The starting design is a 63-residue minibinder directed at a pyruvate:ferredoxin oxidoreductase core domain-containing protein from Verrucomicrobiota. The structures and binding effects described here all come from computation, and none is measured.

Target sequence: MASTLSAPEVYGPEEGEVLLIGWGSTWGPIREAVDTALKNEQQLSAIHLRHIHPMPDGIDNIIEKFNKSIVIEMNDEGLYGYGQLATLLRARYANPNIHSITKTDGLGYKIREIIAGIENITGQ

Starting design: QYLSERERYYLERDINLFKELLAEFPGEEKEKIKRNIREYFRDLVDEGYFSEEAYDEIDEFLQ

This is the structural model for those sequences.
Amino acid sequence: MASTLSAPEVYGPEEGEVLLIGWGSTWGPIREAVDTALKNEQQLSAIHLRHIHPMPDGIDNIIEKFNKSIVIEMNDEGLYGYGQLATLLRARYANPNIHSITKTDGLGYKIREIIAGIENITGQ
Amino acid sequence: QYLSERERYYLERDINLFKELLAEFPGEEKEKIKRNIREYFRDLVDEGYFSEEAYDEIDEFLQ
Repeated sequence: MASTLSAPEVYGPEEGEVLLIGWGSTWGPIREAVDTALKNEQQLSAIHLRHIHPMPDGIDNIIEKFNKSIVIEMNDEGLYGYGQLATLLRARYANPNIHSITKTDGLGYKIREIIAGIENITGQ
Repeated sequence: QYLSERERYYLERDINLFKELLAEFPGEEKEKIKRNIREYFRDLVDEGYFSEEAYDEIDEFLQ
């Protein structure tokens, strides 16, 4: 089943500094954050996973083209600061360069929350 | 020794995530992912997020 799923499509440049990885109800705000960055001539790219079980192939090939990957999700950050998808990706690929922004207040992400989270992780 | 209630909760969350992930892959790829999980979780223990007892449960799960 997993071998028949297409790799996710990259929204924005296919390589660069930051890749956002979303799932569930996060696509709208993530796309708006990318649109805003590109309008300001800043690199930001994103993928959206429609399903995480089965997990699509090819995610690692996408991630390797970016300096940092950041999972945006609406779930508990766990014991160590990483939500469910971030935990899965870090474990599947043994990749410590996959970061996590989480939110549990029941409200959708605002663009400023995504941008602030990126700045916190990248040190900007 | 017993894990704390908080540690038990998140260990069980992670084990359930890993069960679903591993079920998607056969043979050699599954074994590679098991090795990656061990490496990942060892790092979490070394950083102080989980105890050695939690690592032992992960290792038993992956056998």

The binder lays two helices against a target helix spanning Q84 to Y93 and the loops around it. At one end, binder R6, Y10 and D14, from helix 1, engage the target loop containing D76, L79 and Y80, while binder Y40, L44, Y49 and F50 gather around target Y80. In the middle, binder L17, F18 and L21 rest on the target helix. At the other end, binder F25, I33 and N36 surround target R92, and binder E20 and E24 hydrogen-bond to target H53.

Each trial mutates the incumbent, the best design so far, and is compared with it.

## Trial 1: R6W

R6W is inferior to the starting design by the score. In binder helix 1, R6 lies against target L79, whereas tryptophan finds no stable contact with the target. Binder R13 gains a hydrogen bond to target Y80, but this does not compensate. A rigid indole may be a poor substitute for the flexible arginine chain here.

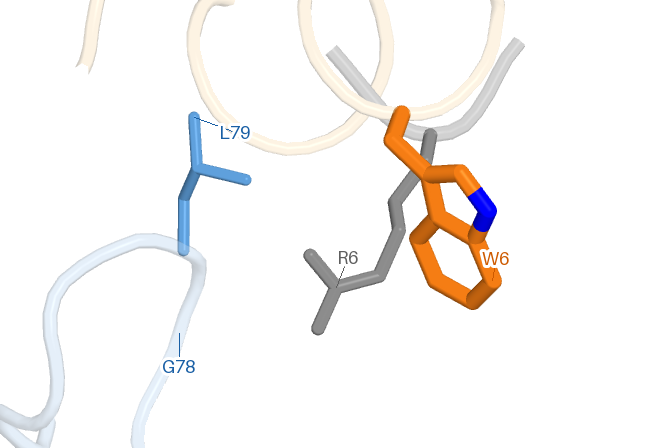
R6W beside target G78 and L79, with the old side chain in gray, the new one in orange and target residues in blue. Here and below, any dashes link polar atoms that lie close in one sampled model; a bond that most other predictions lack is treated as absent in the text.

## Trial 2: R6E

By the score, R6E is also inferior. Glutamate keeps the contact with target L79, and binder R13 again bonds to target Y80, but binder Y40 loses its packing and hydrogen bond with that tyrosine. Touching L79 is therefore not enough. Both substitutions remove a positive charge near target D76 and E77, which may contribute. R6 stays.

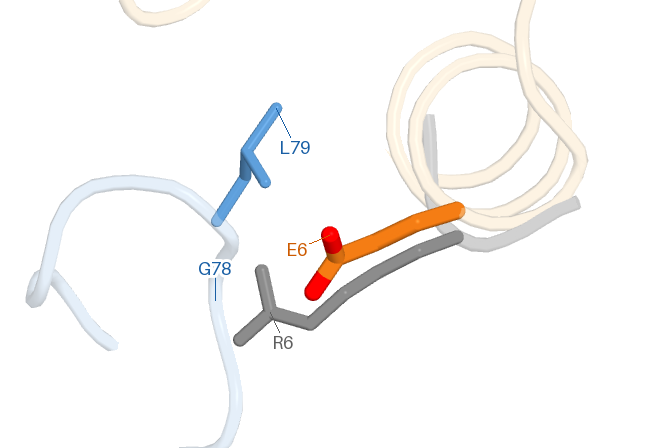
R6E with target G78 and L79.

## Trial 3: L21E

L21E proves far inferior by the score. The helix 1 leucine packs against target L88 and R92. Glutamate keeps these contacts and forms a salt bridge with R92, as does binder E29. However, binder R13 loses its hydrogen bonds to the backbone of target D76 and Y82, and binder D14 no longer packs against target Y80. The likely problem is the cost of partly burying a carboxylate beside L88, which a salt bridge need not repay.

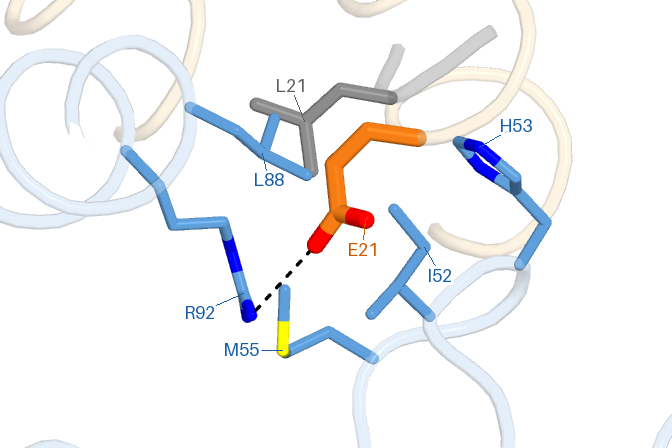
L21E among target I52, H53, M55, L88 and R92.

## Trial 4: L21K

The opposite charge, L21K, is likewise far inferior by the score. The modelled complex is too uncertain for any lysine contacts to be assigned. Lysine would put a positive charge where leucine meets target L88 and R92, and the poor showing of both charges suggests that this site needs a nonpolar side chain. The starting design remains the incumbent.

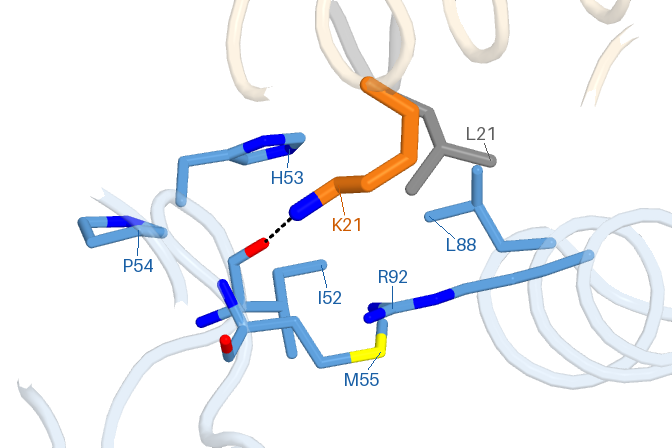
L21K near target H53, M55, L88 and R92.

## Trial 5: Y40F

Y40F is superior by the score and becomes the incumbent. In binder helix 2, Y40 hydrogen-bonds to target Y80 and R90 and packs against both, as well as target A91. Phenylalanine gives up the hydrogen bonds and the A91 contact but keeps its ring against Y80 and R90. Binder L21 and I37 now reach target A91, and binder D43 forms a salt bridge with target R90. Removing the hydroxyl plausibly lets the surrounding residues settle into a better fit.

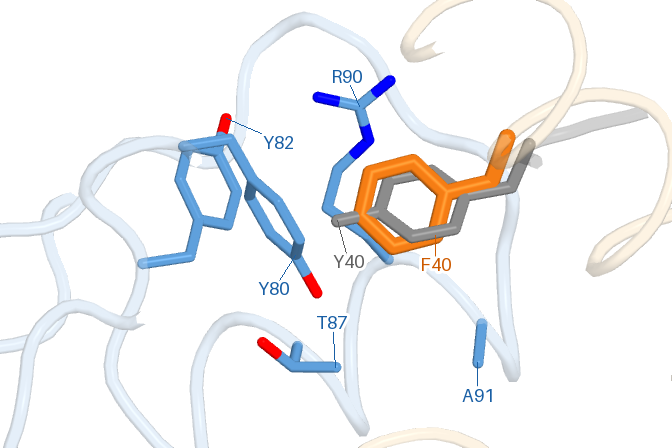
Y40F with target Y80, Y82, T87, R90 and A91.

## Trial 6: I33Q

Against the new incumbent, I33Q is inferior by the score. The helix 2 isoleucine packs against target R92, and glutamine replaces that packing with a hydrogen bond to the R92 backbone. Despite further polar gains, including a salt bridge from binder E24 to R92, packing is lost between binder F18 and target T87, binder N36 and target R92, and binder I37 and target A91. Nonpolar support along the target helix appears to be worth more than these polar additions.

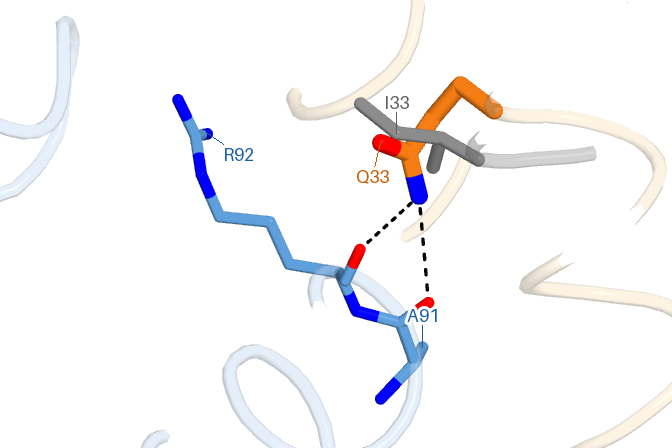
I33Q beside target A91 and R92.

## Trial 7: E20D

E20D leaves the score essentially unchanged. Binder E20, in helix 1, hydrogen-bonds to target H53, while the shorter aspartate only grazes it. The bond seems to contribute little, as is common where water can compete for both partners.

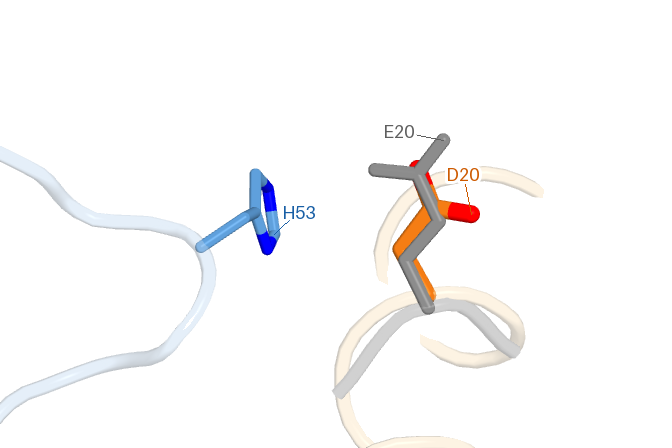
E20D and target H53.

## Trial 8: E20S

With E20S, the design is again comparable to the incumbent by the score. Serine removes the charge as well as the reach, and makes only marginal contact with target H53. Neither property appears necessary at binder position 20, although E20 is retained.

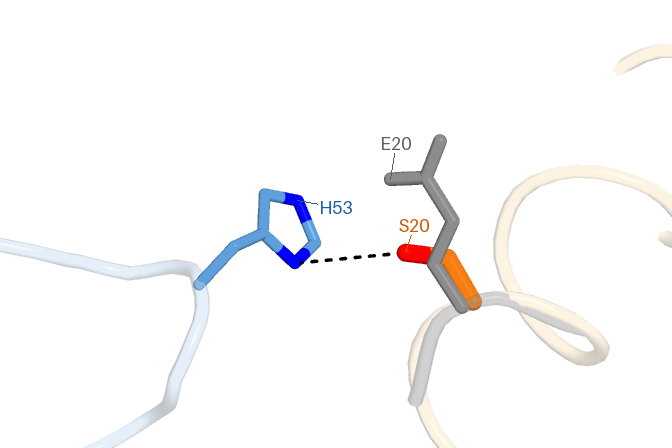
E20S and target H53.

## Trial 9: P26A

The score does not meaningfully distinguish P26A from the incumbent. Binder position 26 lies in the loop between helices 1 and 2, and neither proline nor alanine makes lasting contact with the target. The backbone restraint of proline appears dispensable, but the mutation is not adopted.

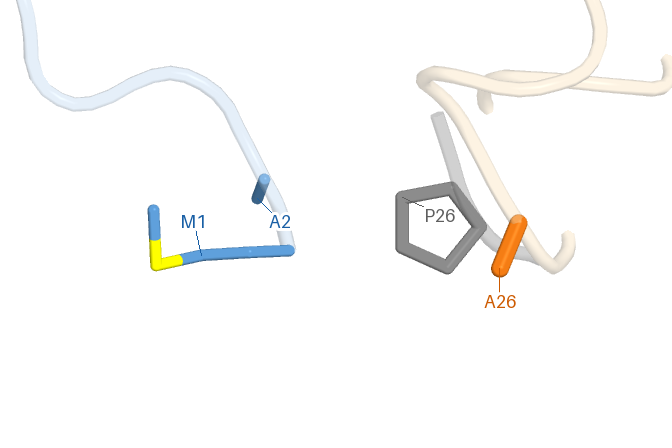
P26A with target M1 and A2.

## Trial 10: E24R

E24R is inferior by the score. At the end of binder helix 1, E24 packs against target P54 and hydrogen-bonds to target H53 and the M55 backbone. Arginine keeps the P54 and M55 contacts but trades the H53 bond for a salt bridge with target D57. Elsewhere, binder N36 loses its packing on target R92, and binder D43 its salt bridge with target R90. The longer, oppositely charged side chain may gain its new partner at the expense of the fit along helix 2.

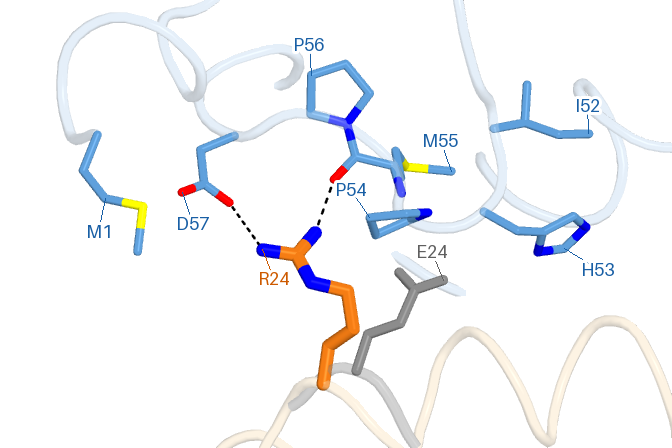
E24R facing target H53, P54, M55 and D57.

## Trial 11: E29D

E29D is on a par with the incumbent by the score. Binder E29, early in helix 2, just brushes target R92, and the shorter aspartate has no persistent target contact. Binder R13 adds a hydrogen bond to target Y80. Losing so marginal a contact appears to cost little, and E29 is kept.

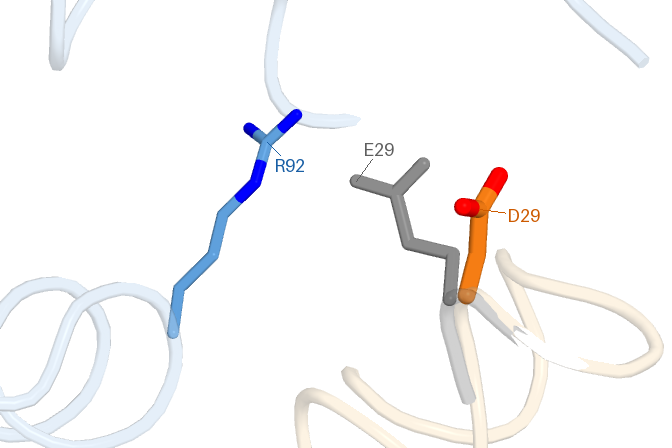
E29D near target R92.

## Trial 12: F50W

F50W produces no appreciable change in the score. In the binder loop after helix 2, phenylalanine and tryptophan both pack against target L79 and Y80. There seems to be room for the larger ring, but it reaches no new partner, and F50 stays.

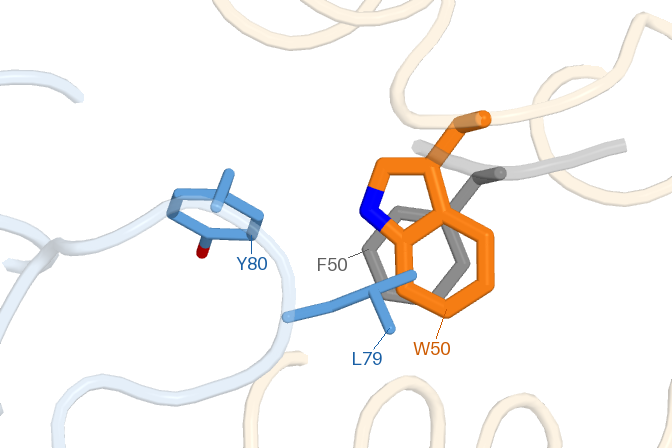
F50W against target L79 and Y80.

## Trial 13: P26D

By the score, P26D is level with the incumbent. Like proline and alanine, aspartate forms no steady contact with the target from this binder loop. The position appears to accept a charge because it lies outside the interface. The incumbent still carries only Y40F.

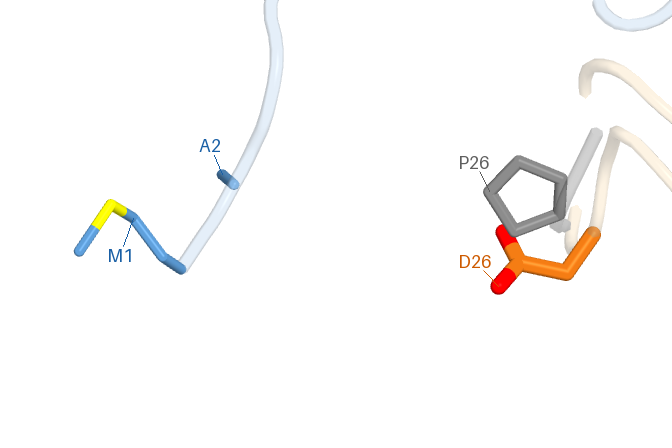
P26D with target M1 and A2.

## Trial 14: L21H

L21H is inferior by the score. Binder L21 now packs against target L88, A91 and R92. Histidine keeps L88 and R92, hydrogen-bonds to the latter and reaches target M55, but loses A91. Neighboring contacts shift too: binder F40 picks up A91, while binder D14, L17 and N36 lose packing against target Y80, T87 and R92, respectively. The penalty is smaller than with glutamate or lysine, consistent with a site that disfavors polarity and especially a full charge.

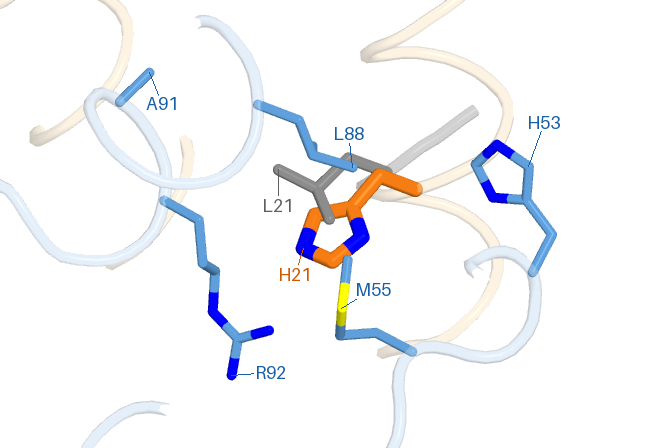
L21H among target H53, M55, L88, A91 and R92.

## Trial 15: Y49R

Y49R is neither superior nor inferior by the score. Binder Y49, in the loop after helix 2, packs against target Y80. Arginine preserves that packing and adds a hydrogen bond to the Y80 backbone. Meanwhile, binder R6 and Y10 give up contacts with target L79 and D76, respectively, and engage target E77. The gains and losses apparently balance, and Y49 is retained.

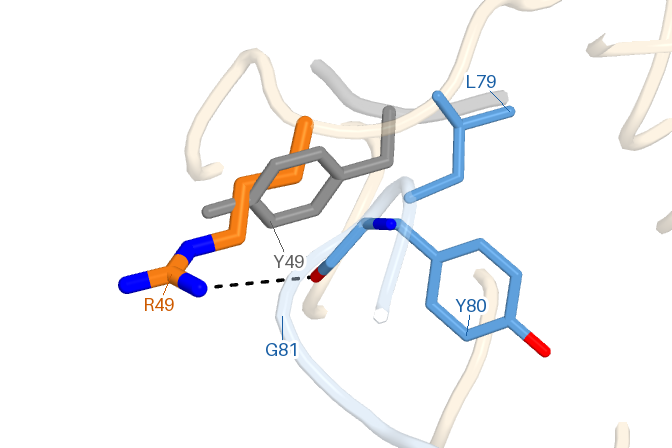
Y49R beside target L79, Y80 and G81.

## Trial 16: Y10R

The Y10R design is far inferior by the score. In binder helix 1, Y10 lies across target D76, G78 and L79 and hydrogen-bonds to D76. Arginine keeps L79 but leaves D76 and G78, instead touching target E77 and Y80 and hydrogen-bonding to Y80 and the Y82 backbone. Binder N36 also loses its packing on target R92 and gains contacts with target A91. The tyrosine probably suits this loop because it combines a flat surface with a well-placed hydroxyl, which a flexible cation does not reproduce.

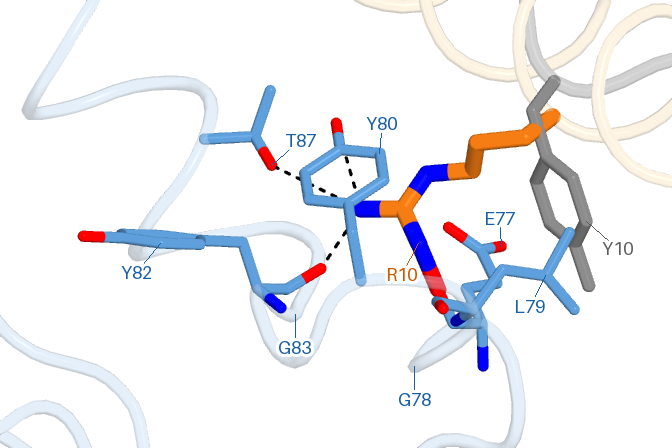
Y10R with target E77, G78, L79, Y80 and Y82.

## Trial 17: E39V

E39V is superior by the score, and the design carrying Y40F+E39V becomes the incumbent. Binder E39, in helix 2, makes only glancing contact with target A94 in the Y40F design, whereas valine packs against it. A compact nonpolar side chain is a plausible match for the alanine methyl group, which offers a carboxylate nothing to pair with.

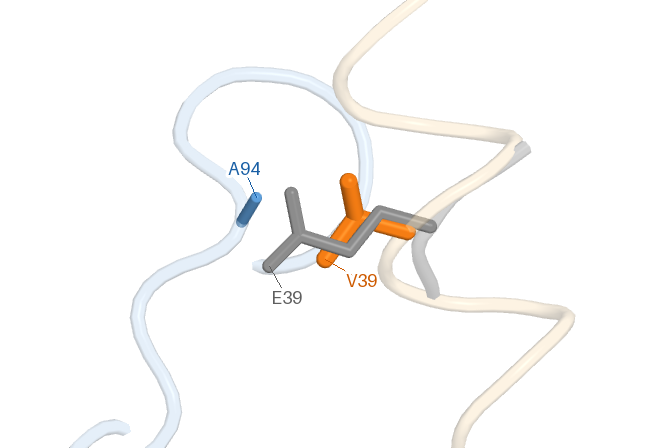
E39V next to target A94.

## Trial 18: Y49K

Y49K is inferior to this incumbent by the score. Where binder Y49 packs against target Y80, lysine only skims L79 and Y80. Some contacts appear elsewhere, but binder R13 and L17 lose their hold on target T87, and binder L21 leaves target A91. Since arginine was tolerated, though in the preceding incumbent, positive charge alone is an unlikely cause. Tyrosine and arginine both offer a flat group for packing against Y80, and lysine does not.

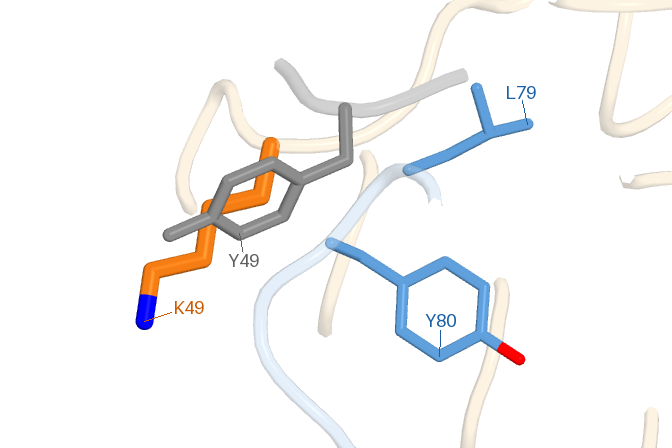
Y49K beside target L79 and Y80.

## Trial 19: F40Y

The reversion F40Y is far inferior by the score. In this incumbent, binder F40 packs against target Y80, T87 and R90. Tyrosine touches R90 and A91 instead, without recovering the hydrogen bonds it made in the starting design. Binder L21 and I37 lose target A91, and binder E29 loses a salt bridge it makes with target R92 in the incumbent. This mirrors trial 5 and supports the inference that the hydroxyl interferes with packing around A91. F40 is kept.

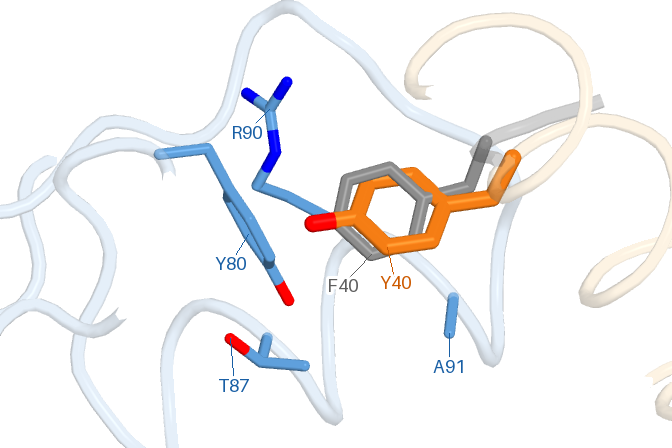
F40Y with target Y80, T87, R90 and A91.

## Final design

The best design overall carries E39V+Y40F. It is superior to the starting design by the score, and its interface is predicted with confidence.

Final sequence: QYLSERERYYLERDINLFKELLAEFPGEEKEKIKRNIRVFFRDLVDEGYFSEEAYDEIDEFLQ

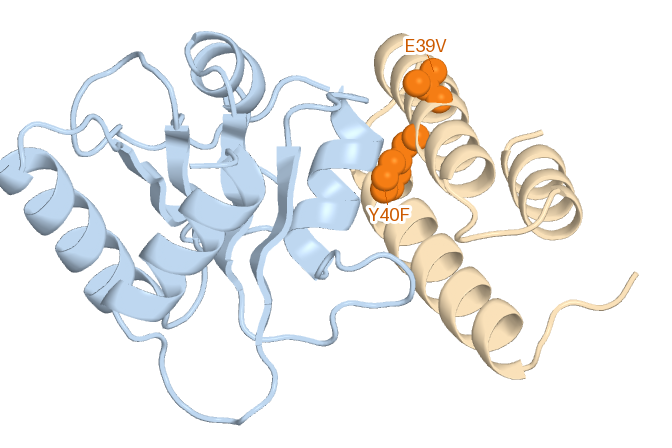
The whole final complex, with the target in pale blue, the binder in pale orange and the side chains that differ from the start as orange spheres.

## What the target wants from a binder

The predictions favor nonpolar packing along the target helix from T87 to R92 and on the adjoining A94. On the binder, this means leucine at 21 against target L88, A91 and R92, isoleucine at 33 against R92, valine at 39 against A94, and phenylalanine rather than tyrosine at 40 against Y80, T87 and R90. Binder L17, F18 and I37 complete this surface in the model, although they were not varied.

At the target loop from D76 to Y80, the predictions favor arginine at binder position 6, tyrosine at 10, a flat-ended side chain such as tyrosine or arginine at 49, and an aromatic ring at 50. Glutamate is preferred to arginine at binder position 24, facing target H53 to M55. Binder positions 20, 26 and 29 tolerate the substitutions tried.

The changes predicted to be most harmful are a charge at binder position 21, arginine at 10 and a restored hydroxyl at 40. More generally, the predictions argue against adding a hydrogen bond or salt bridge when it comes at the cost of close packing on the target helix.